# Mutations in a nanobody against an LLM class flavin-dependent oxidoreductase

The target is an LLM class flavin-dependent oxidoreductase from Actinomycetes.

Target sequence: MPPVQVGLGVLRPRMAELAGELADVAITWLTPAAYLRDTVVPALRAGADKAGRAVPRVVVIVPVALTGTGREATELALASNAGHMQLPHYADMLGRSGIDVDMKADPEASGKALVGGDAFLFGDADELRGKFEAFTAAGVDEIVLNVTGVAMTEGPAAALRELETLLRLVDAA

Starting nanobody, numbered sequentially along the chain: DVQLVESGGGLVQPGGSLRLSCAASESISKFYFMAWYRQGPGEQRELVAVISRKGYANYADSVKGRFTISRDNAKNMVYLLMSNLRPEDTAVYYCNRLYYGPWGQGTQVTVSS

Structure prediction before any mutation:
């Protein structure tokens, strides 16, 4: 039997502390780097210390797109994450991150807030490189790139090309 | 604020086709996504098709290959071309911006022999 590692999905501080106590890997989605630095990683460490074990490896899955002709960050963020912004536990995590969303009242403002708070990463190559570095500085061990916004607005071939470009960008850094 | 009026529904035999239309009270070119939803008797409203501002369409698995959504920004119209209709496609069909309420009256589609 191959060795098995336990990964836990983490969004809010209580679950992060539990992951520190029990898990080998903590996995987050739609979490800004500042939130990871200020809330998630400290809670993971507190749980690990309490259990006398190493802090779990931190994996973040991030929605991302490059700037380009005819692209609007808000459109891409809504395509990627409008569903998540409607879920109470995501809205709560985003609020703890300083990102106020209200999809019933104003979907476009909510998408703009997601981008402005770096929960959805948008920028040119230099801007994205800096945003990825913020995750590493926050204690993230692995970044998984998600290009669903491009897939939903421009199709799967465009999304594949986007991913190829993003991978070259991180390799060159 | 924007008014969306659905039309083109009716009674059709299984295997038949219909084209639904959605007329908007203001320019749809600024809306990121336009969508068709449907609600069958006693069912929850479900997303059927969505089209991005750039014209890329996504479909529910139940209608993929049979339905085509399109938008005509010059005419301020959204369409749903429904082919090879089945009795389970019977529903009130609604047009809206993706993830927005409120809802219009819709247009009834009935697939029956």
């Amino acid at each position: 039997m191959p060795p098995v590692q336990v990964g836990l999905g983490v969004l809010r501080p209580r679950m992060a502390e539990l992951a520190g106590e029990l898990a080998d890997v903590a996995i987050t989605w739609l979490t800004p780097a500042a939130y990871l630095r200020d809330t998630v990683v400290p809670a993971l460490r507190a749980g690990a210390d309490k259990a006398g074990r190493a802090v779990p490896r931190v994996v973040v899955i991030v929605p991302v797109a490059l700037t380009g002709t005819g692209r609007e960050a808000t459109e891409l963020a809504l395509a990627s994450n409008a569903g998540h912004m409607q879920l109470p536990h995501y809205a709560d995590m985003l609020g703890r991150s300083g990102i106020d969303v209200d999809m019933k009242a104003d979907p476009e403002a909510s998408g703009k807030a997601l981008v402005g708070g770096d929960a959805f990463l948008f920028g040119d190559a230099d801007e994205l490189r800096g945003k990825f570095e913020a995750f590493t500085a926050a204690g993230v061990d692995e970044i998984v790139l998600n290009v669903t916004g491009v897939a939903m607005t421009e199709g799967p071939a465009a999304a594949l090309r986007e991913l190829e470009t993003l991978l070259r960008l991180v390799d060159a850094a | 604020d924007v008014q969306l009026v659905e039309s083109g529904g009716g009674l059709v035999q299984p295997g038949g086709s219909l084209r639904l239309s959605c007329a908007a009270s203001e320019s749809i070119s600024k809306f990121y996504f336009m969508a068709w939803y449907r609600q069958g008797p006693g069912e929850q409203r479900e997303l059927v098709a969505v089209i991005s501002r750039k014209g890329y369409a996504n479909y529910a698995d139940s209608v993929k290959g049979r339905f085509t959504i399109s938008r005509d920004n010059a005419k301020n119209m959204v369409y749903l071309l429904m082919s090879n209709l089945r009795p389970e496609d019977t529903a009130v069909y609604y047009c809206n911006r993706l993830y927005y309420g409120p809802w219009g009256q819709g247009t009834q589609v009935t697939v029956s022999s």

All structures and binding effects described here are computed predictions, and however plausible, none has been measured.

## Variant 1: S52A

S52A leaves predicted affinity about level with the starting design, which remains the reference, the best design so far. In CDR2 of the binder, S52 rests against target T153 and hydrogen-bonds to its backbone. Alanine lacks the hydroxyl and only grazes target M152 and T153, so the hydrogen bond appears to contribute little on balance.

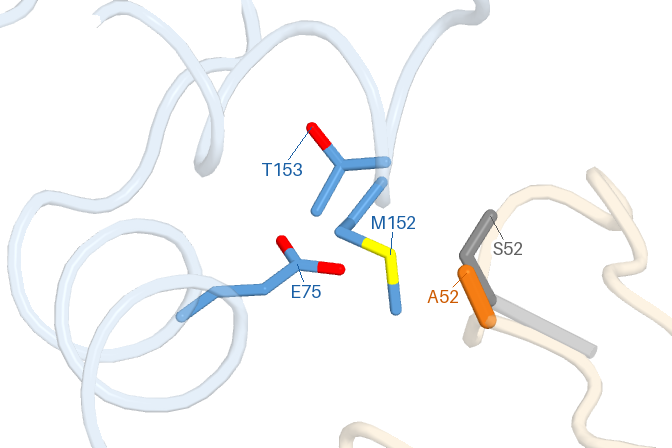
S52A beside target E75, M152 and T153, with the old side chain in gray, the new one in orange and target residues in blue. Throughout, dashed lines are the polar contacts of just the one model drawn; the description keeps to bonds found in a majority of the models.

## Variant 2: R53K

The binder bearing R53K is predicted to hold the target less well than the reference. R53, in CDR2, forms salt bridges with target E72 and E75. Lysine keeps the positive charge, but the variant cannot be placed reliably on the target. In this setting, the broader guanidinium group of arginine may be better at spanning the glutamates.

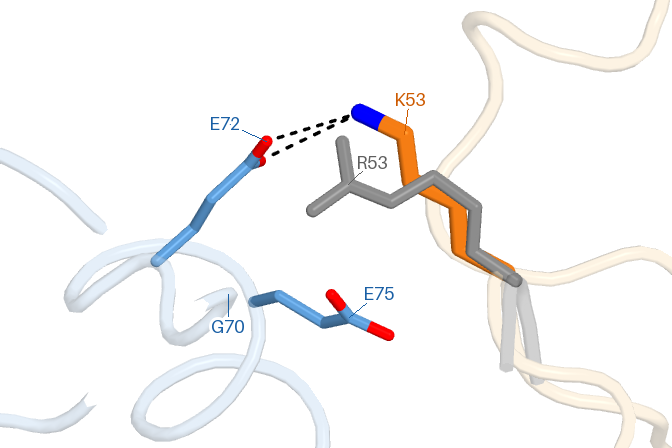
R53K with target G70, E72 and E75.

## Variant 3: Y56L

With Y56L, modelled affinity is greatly diminished relative to the reference. The ring of Y56, also in CDR2, lies against target E154, G155 and P156, whereas leucine yields no dependable model of the complex. A flat ring plausibly covers the backbone around a glycine better than a shorter, branched side chain can.

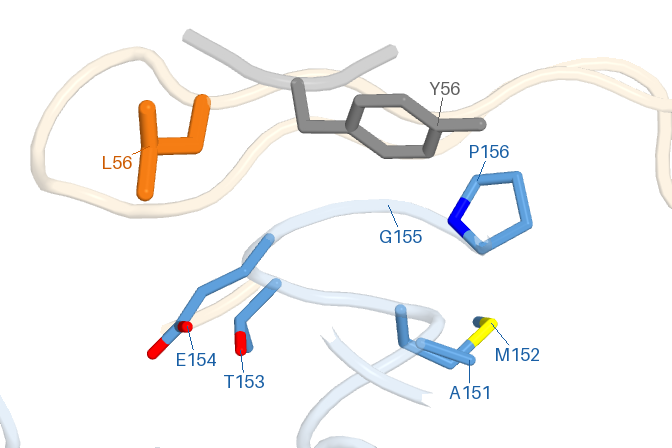
Y56L with the target stretch from A151 to P156.

## Variant 4: Y99H

If the binder takes on Y99H, its engagement with the target is expected to be impaired. Y99, in CDR3, leans on target A82. The histidine variant has no well-defined binding position, but its smaller, more polar ring is probably a poorer partner for the alanine methyl group. The starting design remains the reference.

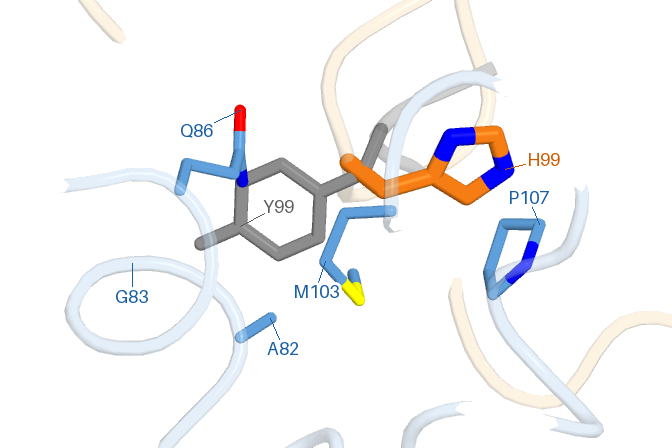
Y99H with target A82, G83, Q86, M103 and P107.

## Variant 5: F33L

The computed effect of F33L on binding is positive. F33, in CDR1, contacts target A79 and T153, and leucine keeps only the contact with A79. Elsewhere, binder Y99 now reaches target G83. A smaller side chain that is still hydrophobic may let the binder settle more comfortably against this helix. F33L is carried forward as the new reference.

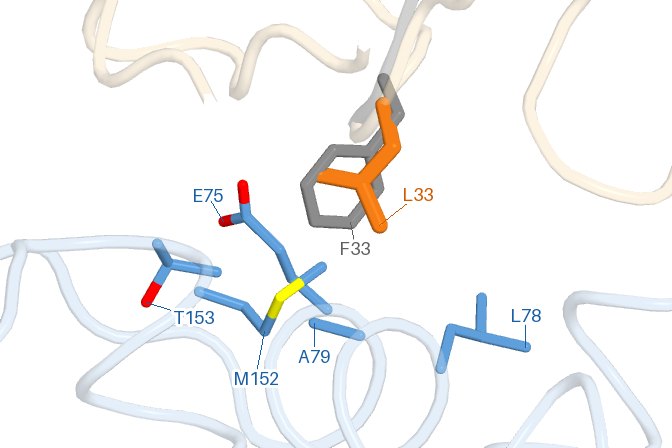
F33L with target E75, L78, A79, M152 and T153.

## Variant 6: Y56L

Added to F33L, Y56L brings a large loss of predicted affinity. In the reference, binder Y56 still covers target E154, G155 and P156, and replacing it again leaves the complex without a credible arrangement. The same result in both backgrounds suggests that leucine is a poor local fit for this surface.

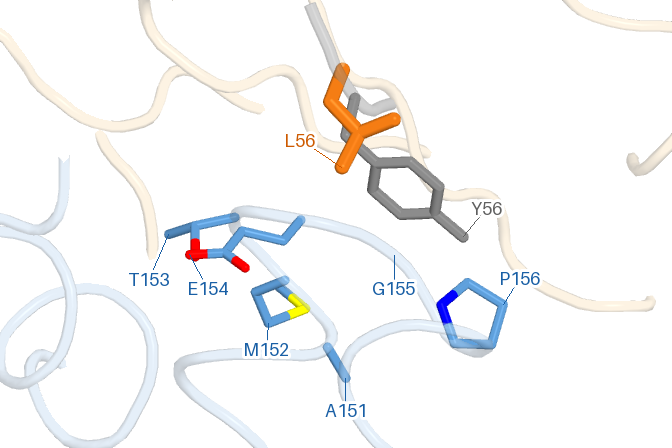
Y56L beside target A151, M152, T153, E154, G155 and P156.

## Variant 7: Y56F

The binder bearing Y56F is predicted to hold the target about as well as the reference. Phenylalanine stays on target E154 and G155, exchanging P156 for T153. Binder L33 picks up target L78 and binder R97 forms a salt bridge with target E108, while binder R53 loses its bridge to E75.

Set beside Y56L, this suggests that the aromatic ring matters at position 56 and the hydroxyl is dispensable. Y56F is not carried forward.

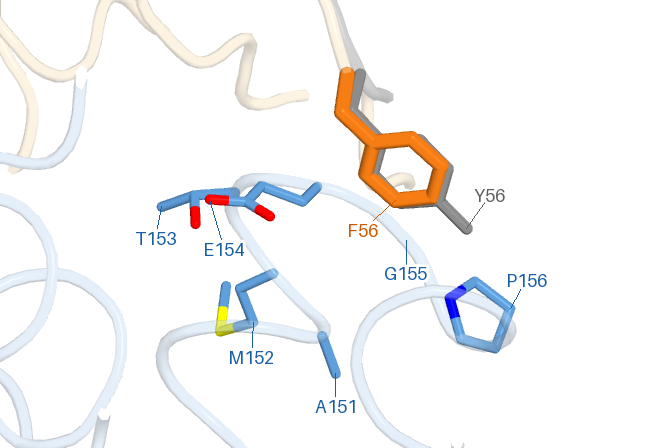
Y56F with the target stretch from A151 to P156.

## Variant 8: R53K

With R53K added to F33L, modelled affinity is greatly improved over the reference. Where arginine paired with target E72 and E75, lysine keeps the salt bridge to E72 and hydrogen-bonds to E75 through its own backbone. Binder L33 gains contact with target E75 and L78, and binder R97 pairs with target E108. In exchange, binder S52 loses its hydrogen bond to the T153 backbone, and binder K54 its salt bridge to E154.

The same mutation is unfavorable in variant 2, which differs only at position 33. One reading is that lysine and the smaller L33 together permit a closer fit around target E75, which F33 obstructs. F33L+R53K becomes the reference.

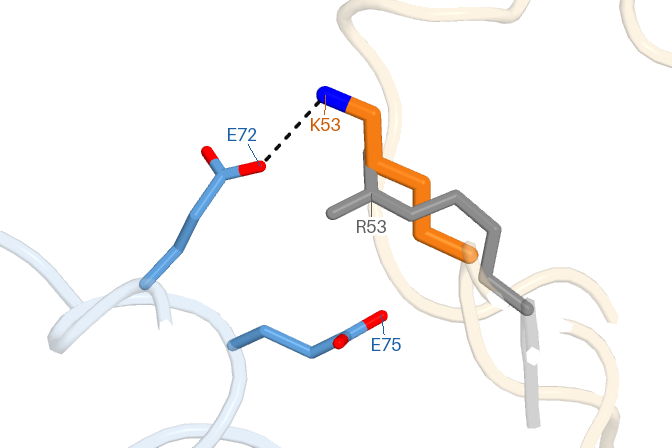
R53K with target E72 and E75.

## Variant 9: Y32F

If the binder takes on Y32F, its engagement with the target is expected to be severely impaired. Y32, in CDR1, hydrogen-bonds to target E72 and nestles among E72, T74, E75, L78 and E108. Phenylalanine removes only the hydroxyl, yet no trustworthy binding position emerges. The hydroxyl therefore seems important here, probably because it gives the ring a polar anchor in acidic surroundings.

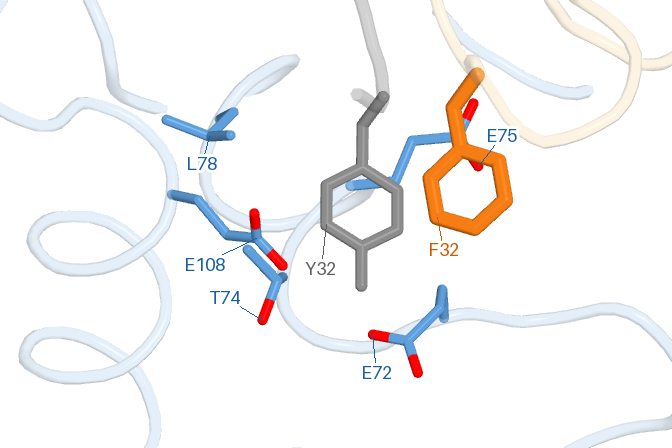
Y32F with target E72, T74, E75, L78 and E108.

## Variant 10: G101L

The computed effect of G101L on binding is roughly neutral. The backbone of G101, in CDR3, hydrogen-bonds to the backbone of target K104, whereas leucine makes no lasting contact with the target.

Elsewhere, binder S52 regains its bond to the T153 backbone, and binder K54 bonds to the backbone of target T69 and touches E154. Binder Y32, Y56 and Y99 lose contact with target L78, M152 and G83, respectively. These changes may offset one another, and the reference keeps G101.

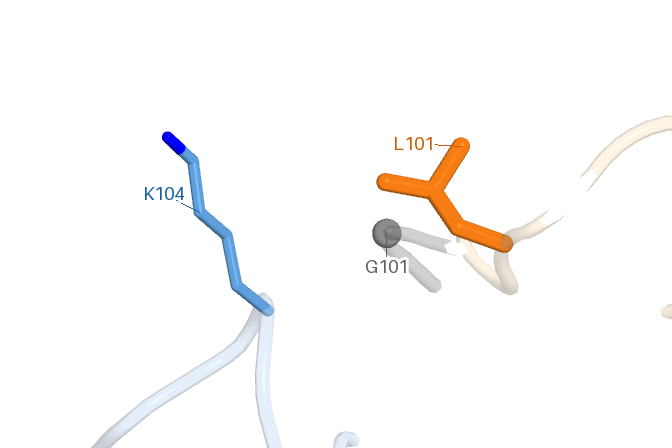
G101L with target K104.

## Variant 11: S52G

S52G causes a large loss of predicted affinity. In the current reference, binder S52 sits against target T153 without hydrogen-bonding to it. Glycine removes the side chain altogether, and the placement of the binder becomes uncertain. Lost packing could be responsible, as could greater flexibility in CDR2.

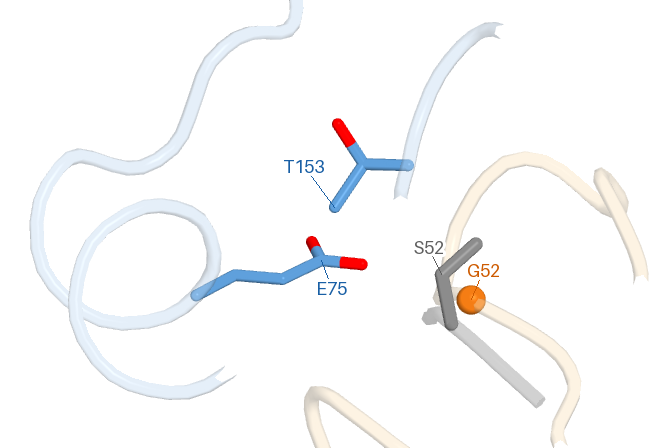
S52G with target E75 and T153.

## Variant 12: Y32L

The binder bearing Y32L is predicted to hold the target far less well than the reference. Of the tyrosine's broad contacts, leucine retains only target E75, and the hydrogen bond to E72 disappears. The binder shifts on the target, with its L33 leaving E75 and L78 and its K53 losing the salt bridge to E72.

A hydrogen bond from binder S52 to the T153 backbone and a salt bridge from binder R97 to E75 appear, but evidently do not compensate. Together with Y32F, this suggests that tyrosine helps hold the neighboring contacts in register.

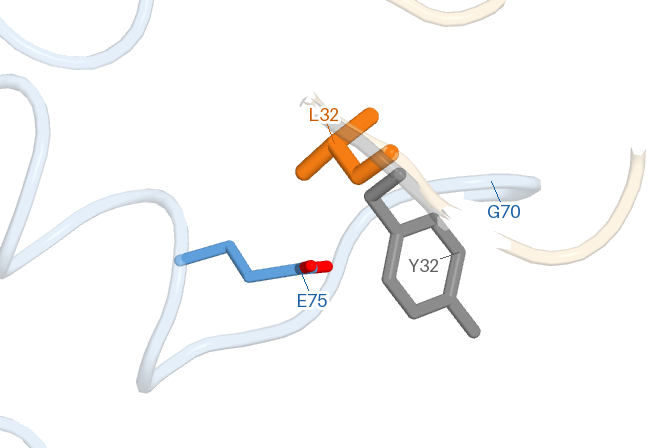
Y32L with target G70 and E75, showing the old binder laid onto the new pose.

## Variant 13: N58L

With N58L, modelled affinity falls far below that of the reference. N58, in CDR2, touches target M152 and hydrogen-bonds to its backbone. Leucine is similar in size, but its side chain cannot form hydrogen bonds, and the variant gives no convincing complex. The polar amide is probably what suits this site, even beside a hydrophobic methionine.

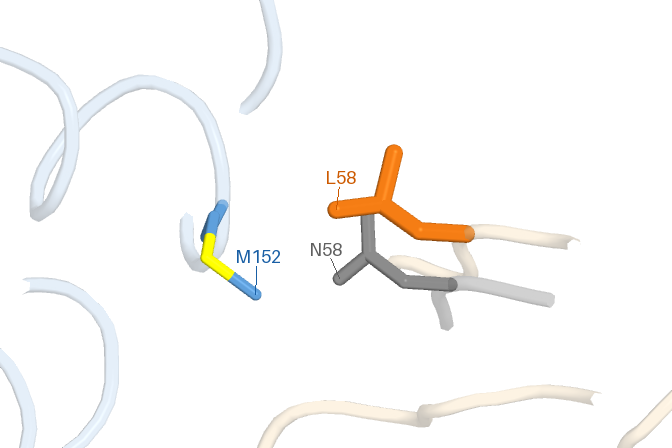
N58L with target M152.

## Variant 14: Y99L

If the binder takes on Y99L, its engagement with the target is expected to be much weaker. In the reference, binder Y99 spreads across target A82, G83, Q86 and M103. With leucine, the binding geometry is unresolved. Since histidine is also unfavorable, this patch seems to call for a large aromatic side chain, although neither variant isolates the role of the hydroxyl.

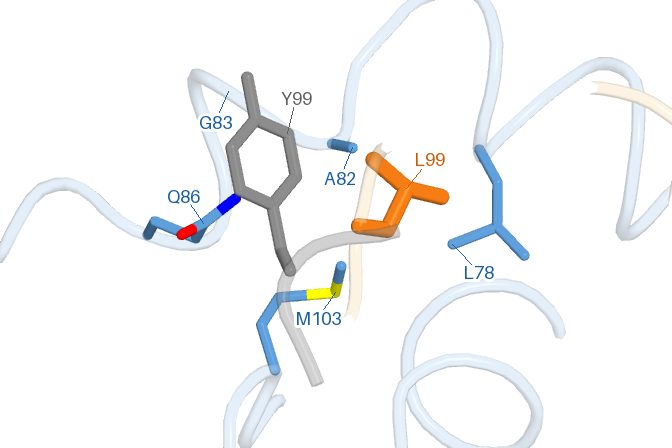
Y99L with target L78, A82, G83, Q86 and M103.

## Variant 15: S52A

Added to F33L+R53K, S52A has a positive computed effect on binding. Alanine rests on target T153 as serine does, and the only other change is that binder Y32 loses contact with target L78. The contacts alone do not explain the gain.

Possibly the serine hydroxyl, no longer bonded to the target as it is in the starting design, has become costly to bury. Alanine would remove that cost while keeping the side-chain carbon that glycine lacks. The mutation is carried forward.

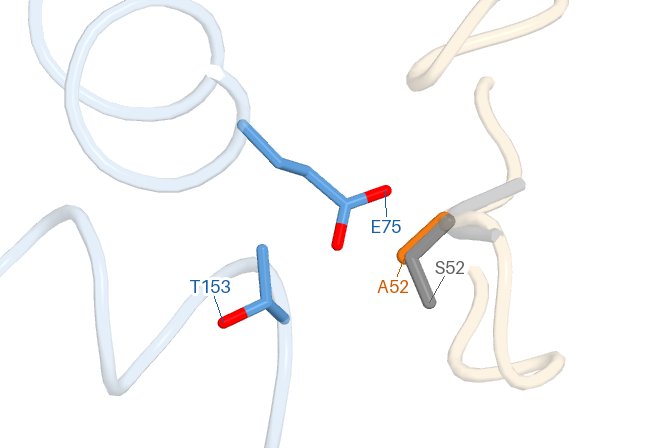
S52A with target E75 and T153.

## The resulting design

The best design is F33L+S52A+R53K, which is predicted to bind far better than the starting nanobody and has a confidently modelled interface.

Final sequence: DVQLVESGGGLVQPGGSLRLSCAASESISKFYLMAWYRQGPGEQRELVAVIAKKGYANYADSVKGRFTISRDNAKNMVYLLMSNLRPEDTAVYYCNRLYYGPWGQGTQVTVSS

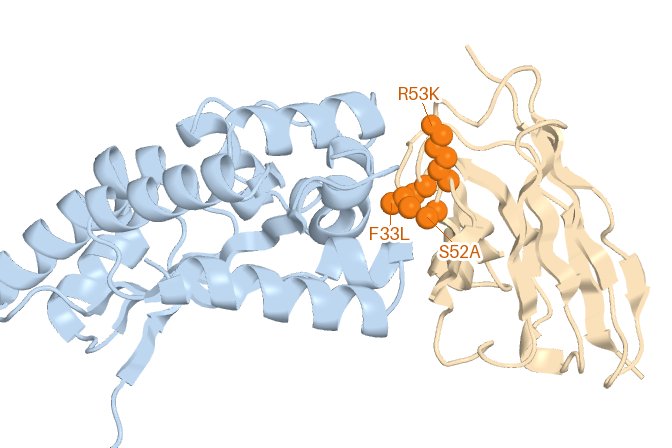
The whole final complex, with the target in pale blue, the binder in pale orange and the side chains that differ from the start as orange spheres.

## What the target wants from a binder

Around target E72, E75 and A79, the predictions favor tyrosine at binder position 32, where it hydrogen-bonds to E72, along with leucine at 33 and lysine at 53. The last preference is conditional: lysine outperforms arginine when L33 is present, and arginine does better with F33.

Along target M152 to G155, they favor an aromatic ring at binder position 56, either tyrosine or phenylalanine, and asparagine at 58 to meet the target backbone. Position 52 suits a small side chain, with alanine preferred once L33 and K53 are in place.

In CDR3, they favor tyrosine at 99, lying across target A82, G83, Q86 and M103. The final model also includes a salt bridge from binder R97 to target E108 and packing by binder L98 and Y100, none tested by mutation. The backbone hydrogen bond of binder G101 appears expendable.

The predictions argue against leucine at 32, 56, 58 or 99, phenylalanine at 32, histidine at 99 and glycine at 52. They also favor revisiting a conservative mutation after nearby residues have changed, since its effect can depend on the rest of the interface.